# A Helical Minibinder for a Probable Chorismate Pyruvate-Lyase

Target, from Burkholderiaceae: MSRALHSPWQWHVPRIDLSHTHWLTDSGSLTQKLKNHCQHFSVQRINQLSSPLSLSETIPMQLPRGRSVLQRQVLLICNGVPAVFAHTVTPIERVGRDWPFFNQLGNRALGVALFSNPLIRRDSFEYTRLCSQDDLYQMAQRALNGHGFDIALPSHLWARRCVFTHTRHANSRMMVTEVMLPSVYALQPTP

Starting binder: DQEKREQFEKLLKALLERPFDPLKASLEEQLEFARTVAKENGLTDDPDFAFAVGMEMVAEAKEAQ

The site on the lyase combined a nonpolar patch at Pro100 and Phe101, a stretch from Ser116 to Pro118, and polar side chains including Lys35, His166, Arg168 and His169. The binder's third helix supplied most of the interface, its first helix lay against target Pro118, and its second reached target Gln104.

All structures and binding outcomes described here were computed from models of the complex, and none was measured. Each design was built from and compared with the best one so far, called the reference. Edited residues always belong to the binder.

## 1. Lys4 to Thr, Glu63 to Asp

Lys4 grazed target Gln32 and Ser116. Glu63 formed a salt bridge with target Arg94 and a hydrogen bond to His169, but lay near the like-charged Asp98. The design came out about level in the prediction and was not adopted. Thr4 settled against target Ser116, while the shorter Asp63 only brushed Arg97, so a gain may have offset a loss.

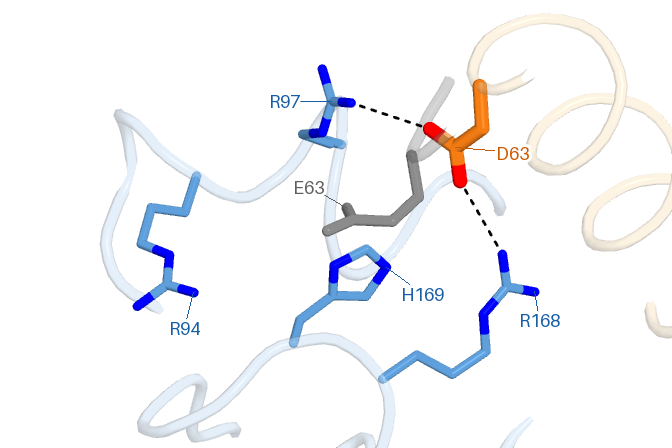
Glu63 to Asp, with the old side chain gray, the new one orange, and target Arg94, Arg97, Arg168 and His169 blue. Each close-up shows one of several predicted models, with close polar atoms joined by dashes; the discussion ignores those that don't recur across predictions.

## 2. Met55 to Leu, Ala59 to Val

In the third helix, Met55 rested on target Phe101 and Gln104, and Ala59 on target Pro100 and His169. The edits were predicted to weaken binding. No reliable pose emerged; branched side chains may have fitted poorly, but neither edit could be singled out.

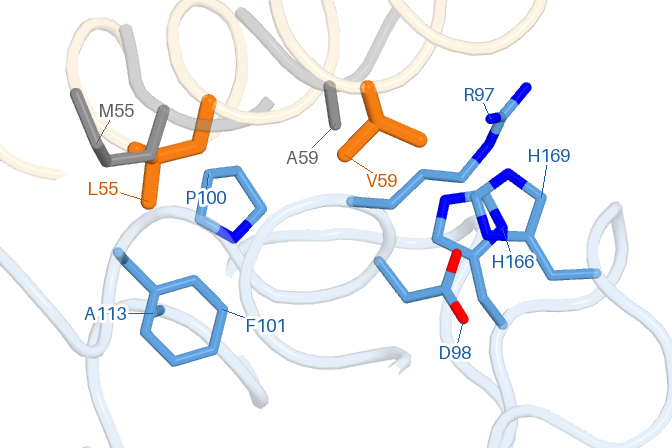
Met55 to Leu and Ala59 to Val near target Pro100, Phe101 and His169.

## 3. Lys4 to Phe, Phe8 to Glu

Lys4 sat at the rim, while Phe8, one turn along the first helix, covered target Ser116, Asn117 and Pro118. This design fell far behind in the prediction. Its placement was uncertain, and exchanging a well-packed ring for a charge was a plausible cause.

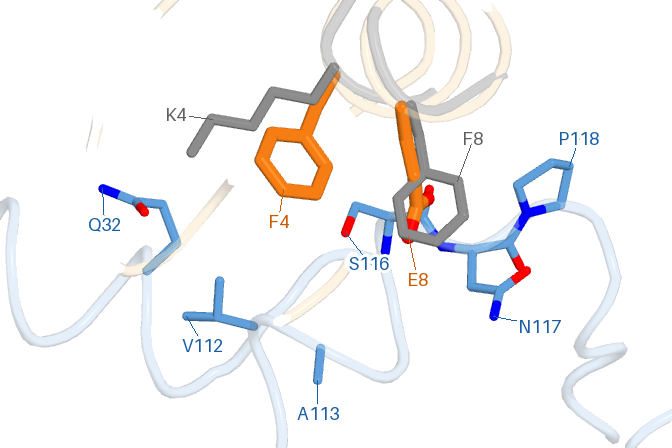
Lys4 to Phe and Phe8 to Glu, overlaid on the reference pose beside target Gln32, Ser116 and Pro118.

## 4. Phe8 to Tyr, Lys62 to Glu

Phe8 lay against target Ser116 through Pro118, and Lys62, late in the third helix, hydrogen-bonded to target Gly96 and Arg97. Together the edits were predicted to destabilize the complex severely. Without a dependable pose, the added hydroxyl and the reversed charge both remained possible causes.

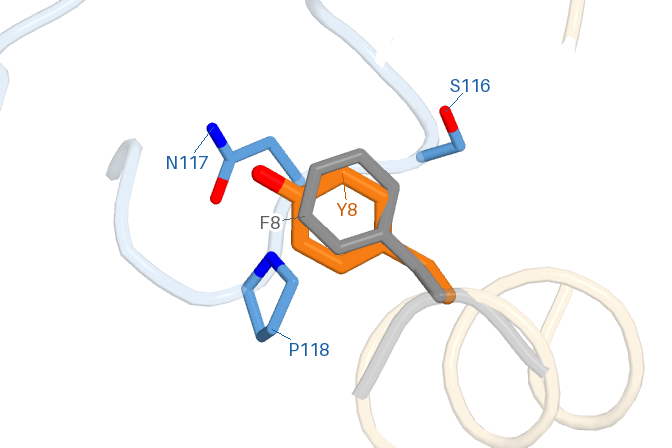
Phe8 to Tyr, overlaid on the reference pose beside target Ser116, Asn117 and Pro118.

## 5. Leu27 to Pro, Glu56 to Asp

Leu27, in the second helix, touched target Gln104. Glu56, in the third, hydrogen-bonded to target Asn117, His166 and His169. The pair came out behind in the prediction. Pro27 kept its contact, but Asp56 lost the bond to target His169 and the packing against Asn117 and Leu119. The shorter acid probably lacked reach, although proline may also have strained its helix.

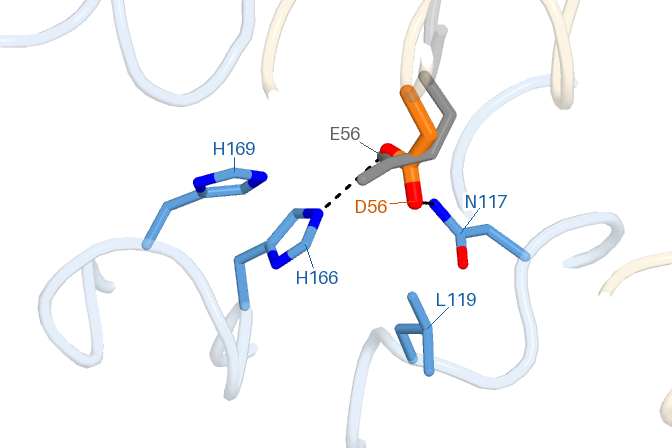
Glu56 to Asp among target Asn117, Leu119, His166 and His169.

## 6. Glu60 to Asp, Lys62 to Gln

Glu60 lay against target Arg168 and paired with its charge, while Lys62 bonded to target Gly96 and Arg97. Binding was predicted to weaken. Asp60 kept the salt bridge without the packing, Gln62 found no lasting partner, and binder Glu63 lost its bridge to target Arg94. This end of the third helix seemed to have loosened.

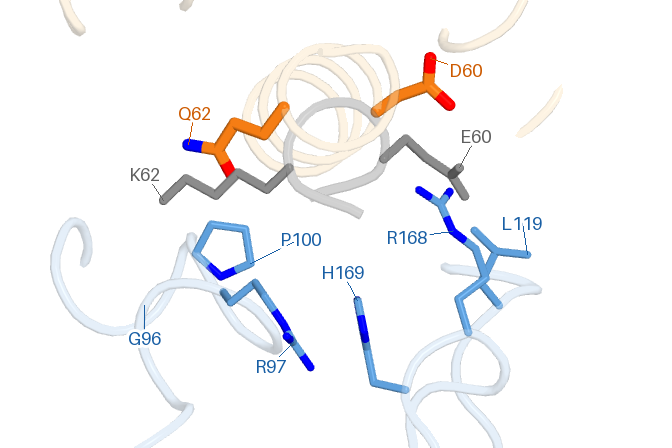
Glu60 to Asp and Lys62 to Gln near target Gly96, Arg97 and Arg168.

## 7. Phe8 to Glu

The ring covering target Ser116 through Pro118 was replaced with no accompanying edit. That alone was predicted to weaken binding greatly. No trustworthy pose resulted, probably because a carboxylate offers little nonpolar surface and is costly to bury. This edit was enough to account for design 3.

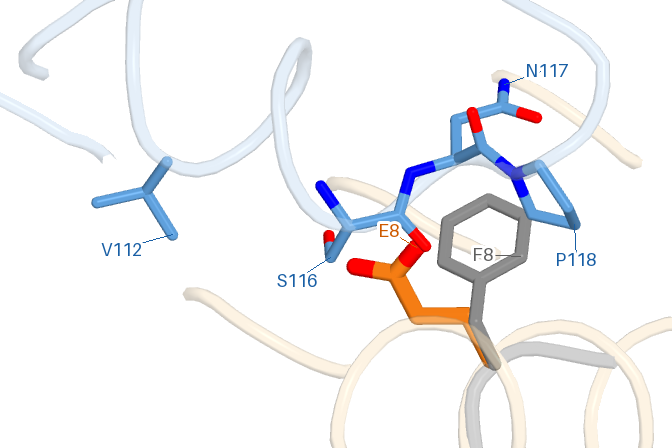
Phe8 to Glu, superimposed on the reference pose with target Ser116, Asn117 and Pro118.

## 8. Phe8 to Tyr

The same ring, against the same target stretch, gained only a hydroxyl. In the prediction the design came out far behind. Again the pose was unresolved. The site apparently lacked room or a partner for the hydroxyl, which could explain design 4 without its Lys62 edit.

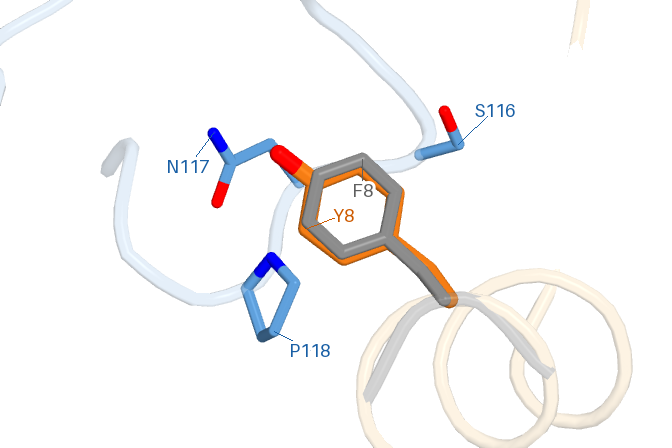
Phe8 to Tyr, superimposed on the reference pose with target Ser116, Asn117 and Pro118.

## 9. Lys4 to Leu

Lys4 made only glancing contact with target Gln32 and Ser116. Leucine was predicted to strengthen binding, and this design replaced the starting binder as the reference. Leu4 packed against target Ser116, plausibly extending the nonpolar face around binder Phe8. In the third helix, Met55 took over from Val58 against target Pro100.

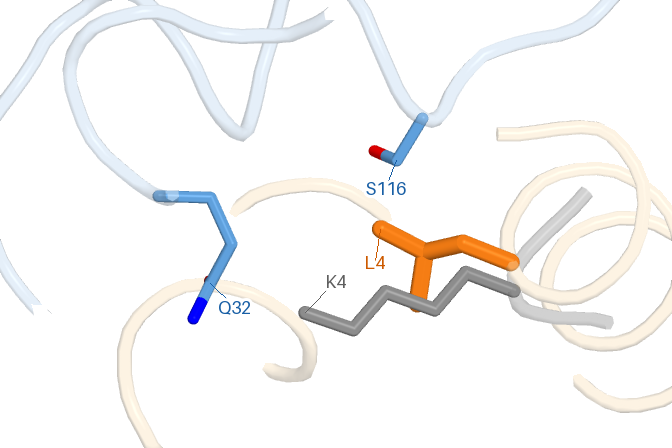
Lys4 to Leu beside target Gln32 and Ser116.

## 10. Ala14 to Leu, Val53 to Ala

Neither Ala14, in the first helix, nor Val53, in the third, consistently touched the target. The edits were predicted to destabilize the complex. The new residues also stayed off the interface, but the binder shifted, and its Leu4, Arg5 and Phe8 all left target Ser116. Altered packing between the helices was a likely cause, and contacts gained elsewhere did not appear to compensate.

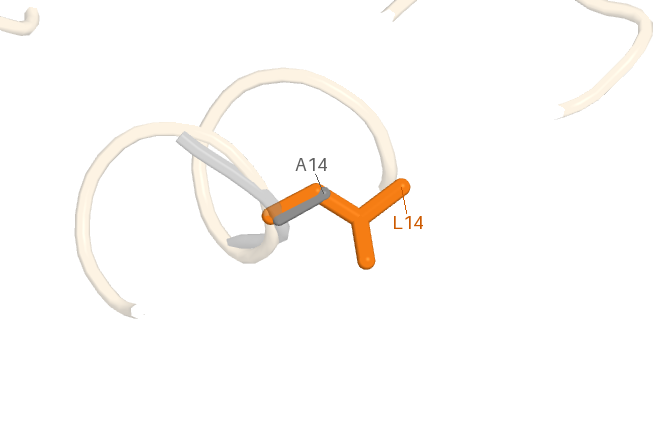
Ala14 to Leu, with the earlier binder overlaid on the new pose and no target residue near enough to draw.

## 11. Ser26 to Thr, Leu27 to Met

Ser26, in a loop, had no regular target partner, and Leu27 now only skimmed target Gln104 and Arg108. The design came out ahead in the prediction and became the reference. Met27 lay against target Phe101 and Gln104, while Thr26 brushed Phe101 and binder Gln30 also reached it. Flexible methionine may have suited this aromatic surface, though its effect was not isolated.

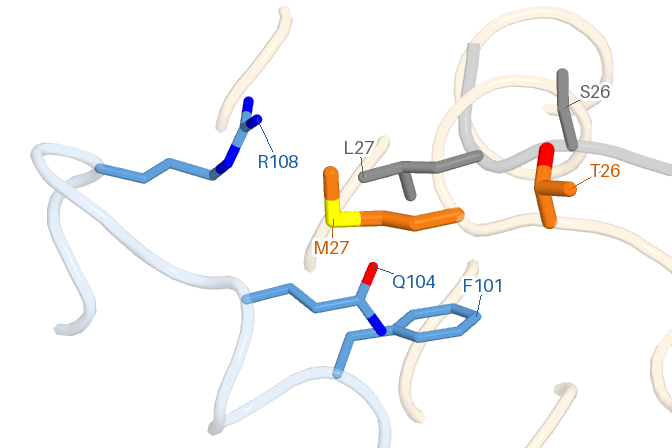
Ser26 to Thr and Leu27 to Met near target Phe101, Gln104 and Arg108.

## 12. Phe8 to Ile, Lys62 to Glu

Phe8 still covered target Ser116 through Pro118, and Lys62 hydrogen-bonded to the backbone of target Gly96. The edits were predicted to weaken binding sharply. No credible pose was found. Isoleucine probably could not replace a flat ring, but the charge reversal, never tested alone, may have contributed.

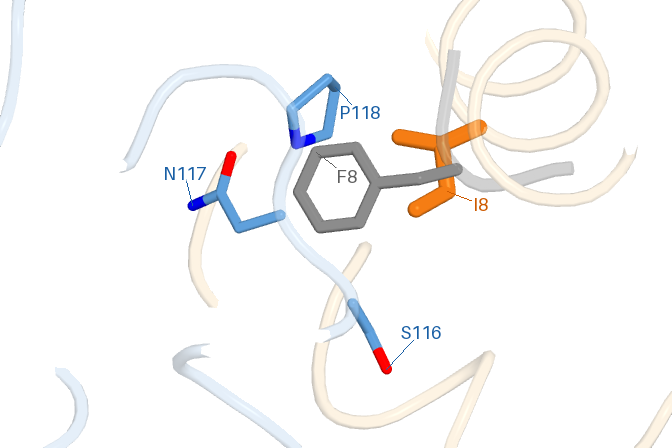
Phe8 to Ile beside target Ser116, Asn117 and Pro118.

## 13. Phe51 to Met, Glu63 to Trp

Phe51 contacted target Phe101, Leu105 and Arg108. Glu63 retained only its unfavorable proximity to target Asp98. The edits were predicted to stabilize the complex, and both were carried forward. Met51 kept the same partners, while Trp63 spread over target Arg97, His169 and Ala170 and hydrogen-bonded to Asp98. Trading repulsion for packing and a hydrogen bond plausibly helped, although the two edits were not separated.

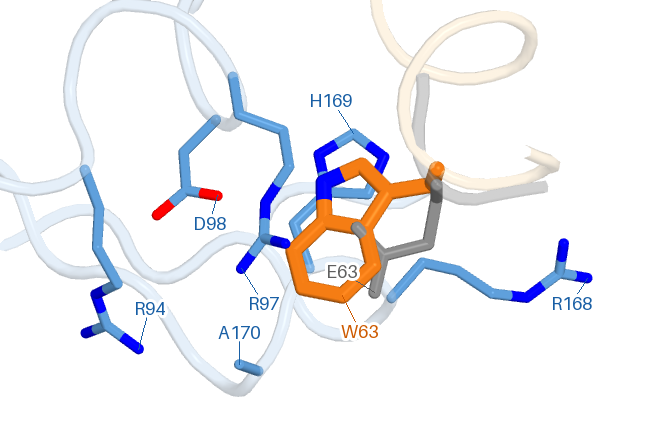
Glu63 to Trp among target Arg97, Asp98, His169 and Ala170.

## 14. Glu9 to Asn, Val58 to Ile

Glu9 leaned on target Pro118, and Val58 on target Pro100 and Phe101. The prediction put this design far behind. Asn9 scarcely reached the proline, Ile58 kept both partners, and binder Trp63 lost its bond to target Asp98. Extra bulk at position 58 may have displaced the end of the third helix.

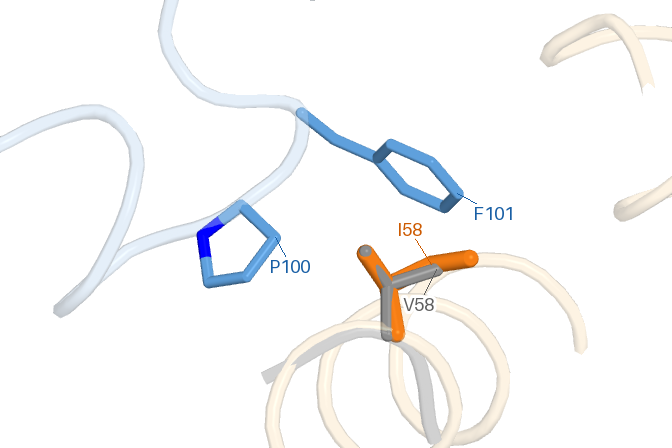
Val58 to Ile beside target Pro100 and Phe101.

## 15. Glu9 to Ser, Gln30 to Ser

Glu9 touched target Pro118, and Gln30, in the second helix, touched target Phe101. The two serines were predicted to strengthen binding, giving a new reference. Ser30 kept its contact, and although Ser9 only grazed the proline, binder Arg5 regained it and Phe49 returned to target Ser116. Smaller side chains may have let their neighbors settle. Reduced contact at position 9 was therefore unlikely to explain design 14 by itself.

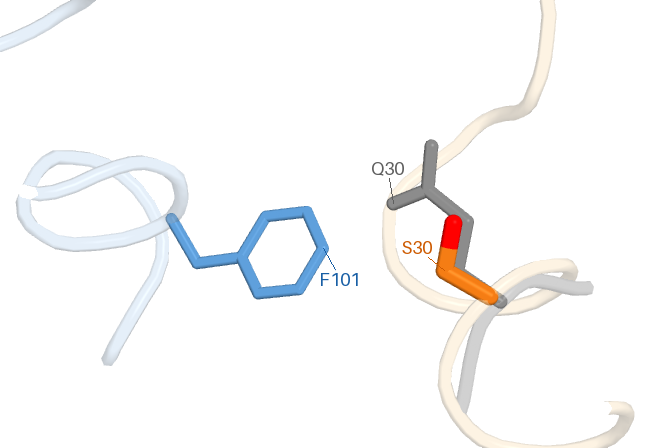
Gln30 to Ser beside target Phe101.

## 16. Asp1 to Ser, Ser9 to His

Asp1, at the binder's tip, lightly touched target Gly28, as Ser9 did target Pro118. The edits were predicted to destabilize the complex greatly. Neither new residue held a target contact, but such small losses did not explain so large an effect.

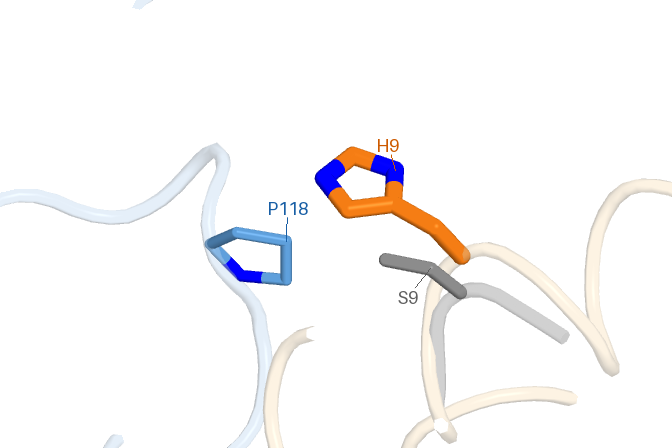
Ser9 to His near target Pro118.

## 17. Asp48 to Asn, Glu60 to Val

These third-helix acids formed salt bridges with target Lys35 and Arg168, respectively, and Asp48 also rested on target Val112. The design came out far behind in the prediction. Both bridges vanished, leaving only faint contacts at these positions. Charge pairing probably mattered, though each bridge's share was unknown.

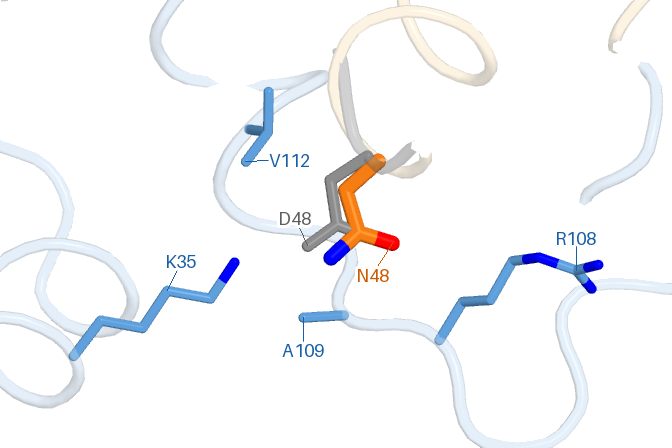
Asp48 to Asn near target Lys35, Arg108, Ala109 and Val112.

## What the predictions favored

Design 15 was the best overall, far ahead of the starting binder in the prediction and with a confidently modeled interface. It carried Lys4 to Leu, Glu9 to Ser, Ser26 to Thr, Leu27 to Met, Gln30 to Ser, Phe51 to Met and Glu63 to Trp.

Final binder: DQELREQFSKLLKALLERPFDPLKATMEESLEFARTVAKENGLTDDPDFAMAVGMEMVAEAKWAQ

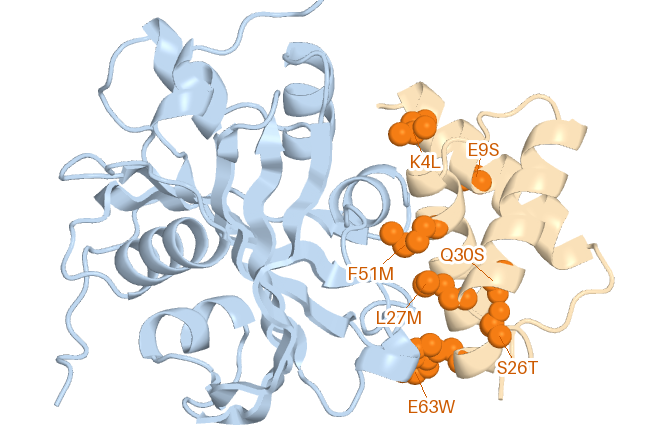
The final complex, with the target pale blue, the binder pale orange and side chains changed from the start as orange spheres.

On the binder's first helix, the predictions favored phenylalanine at position 8, supported by Leu4 and Arg5, against target Ser116 through Pro118. Around target Pro100 and Phe101 they favored flexible or compact nonpolar side chains: binder Met27, Met51, Met55, Val58 and Ala59. Tryptophan at 63 and serines at 9 and 30 were also favored, though only within paired edits.

The preferred polar contacts came from binder acids at 48 and 60 facing target Lys35 and Arg168, a glutamate at 56 long enough to reach target Asn117, His166 and His169, and a lysine at 62 bonded to the backbone of target Gly96.

The clearest change to avoid was replacing binder Phe8, even with tyrosine. Paired edits also argued, less directly, against neutralizing the two bridging acids, shortening Glu56, enlarging Val58 or Ala59, placing histidine at 9, and altering positions 14 and 53 behind the interface.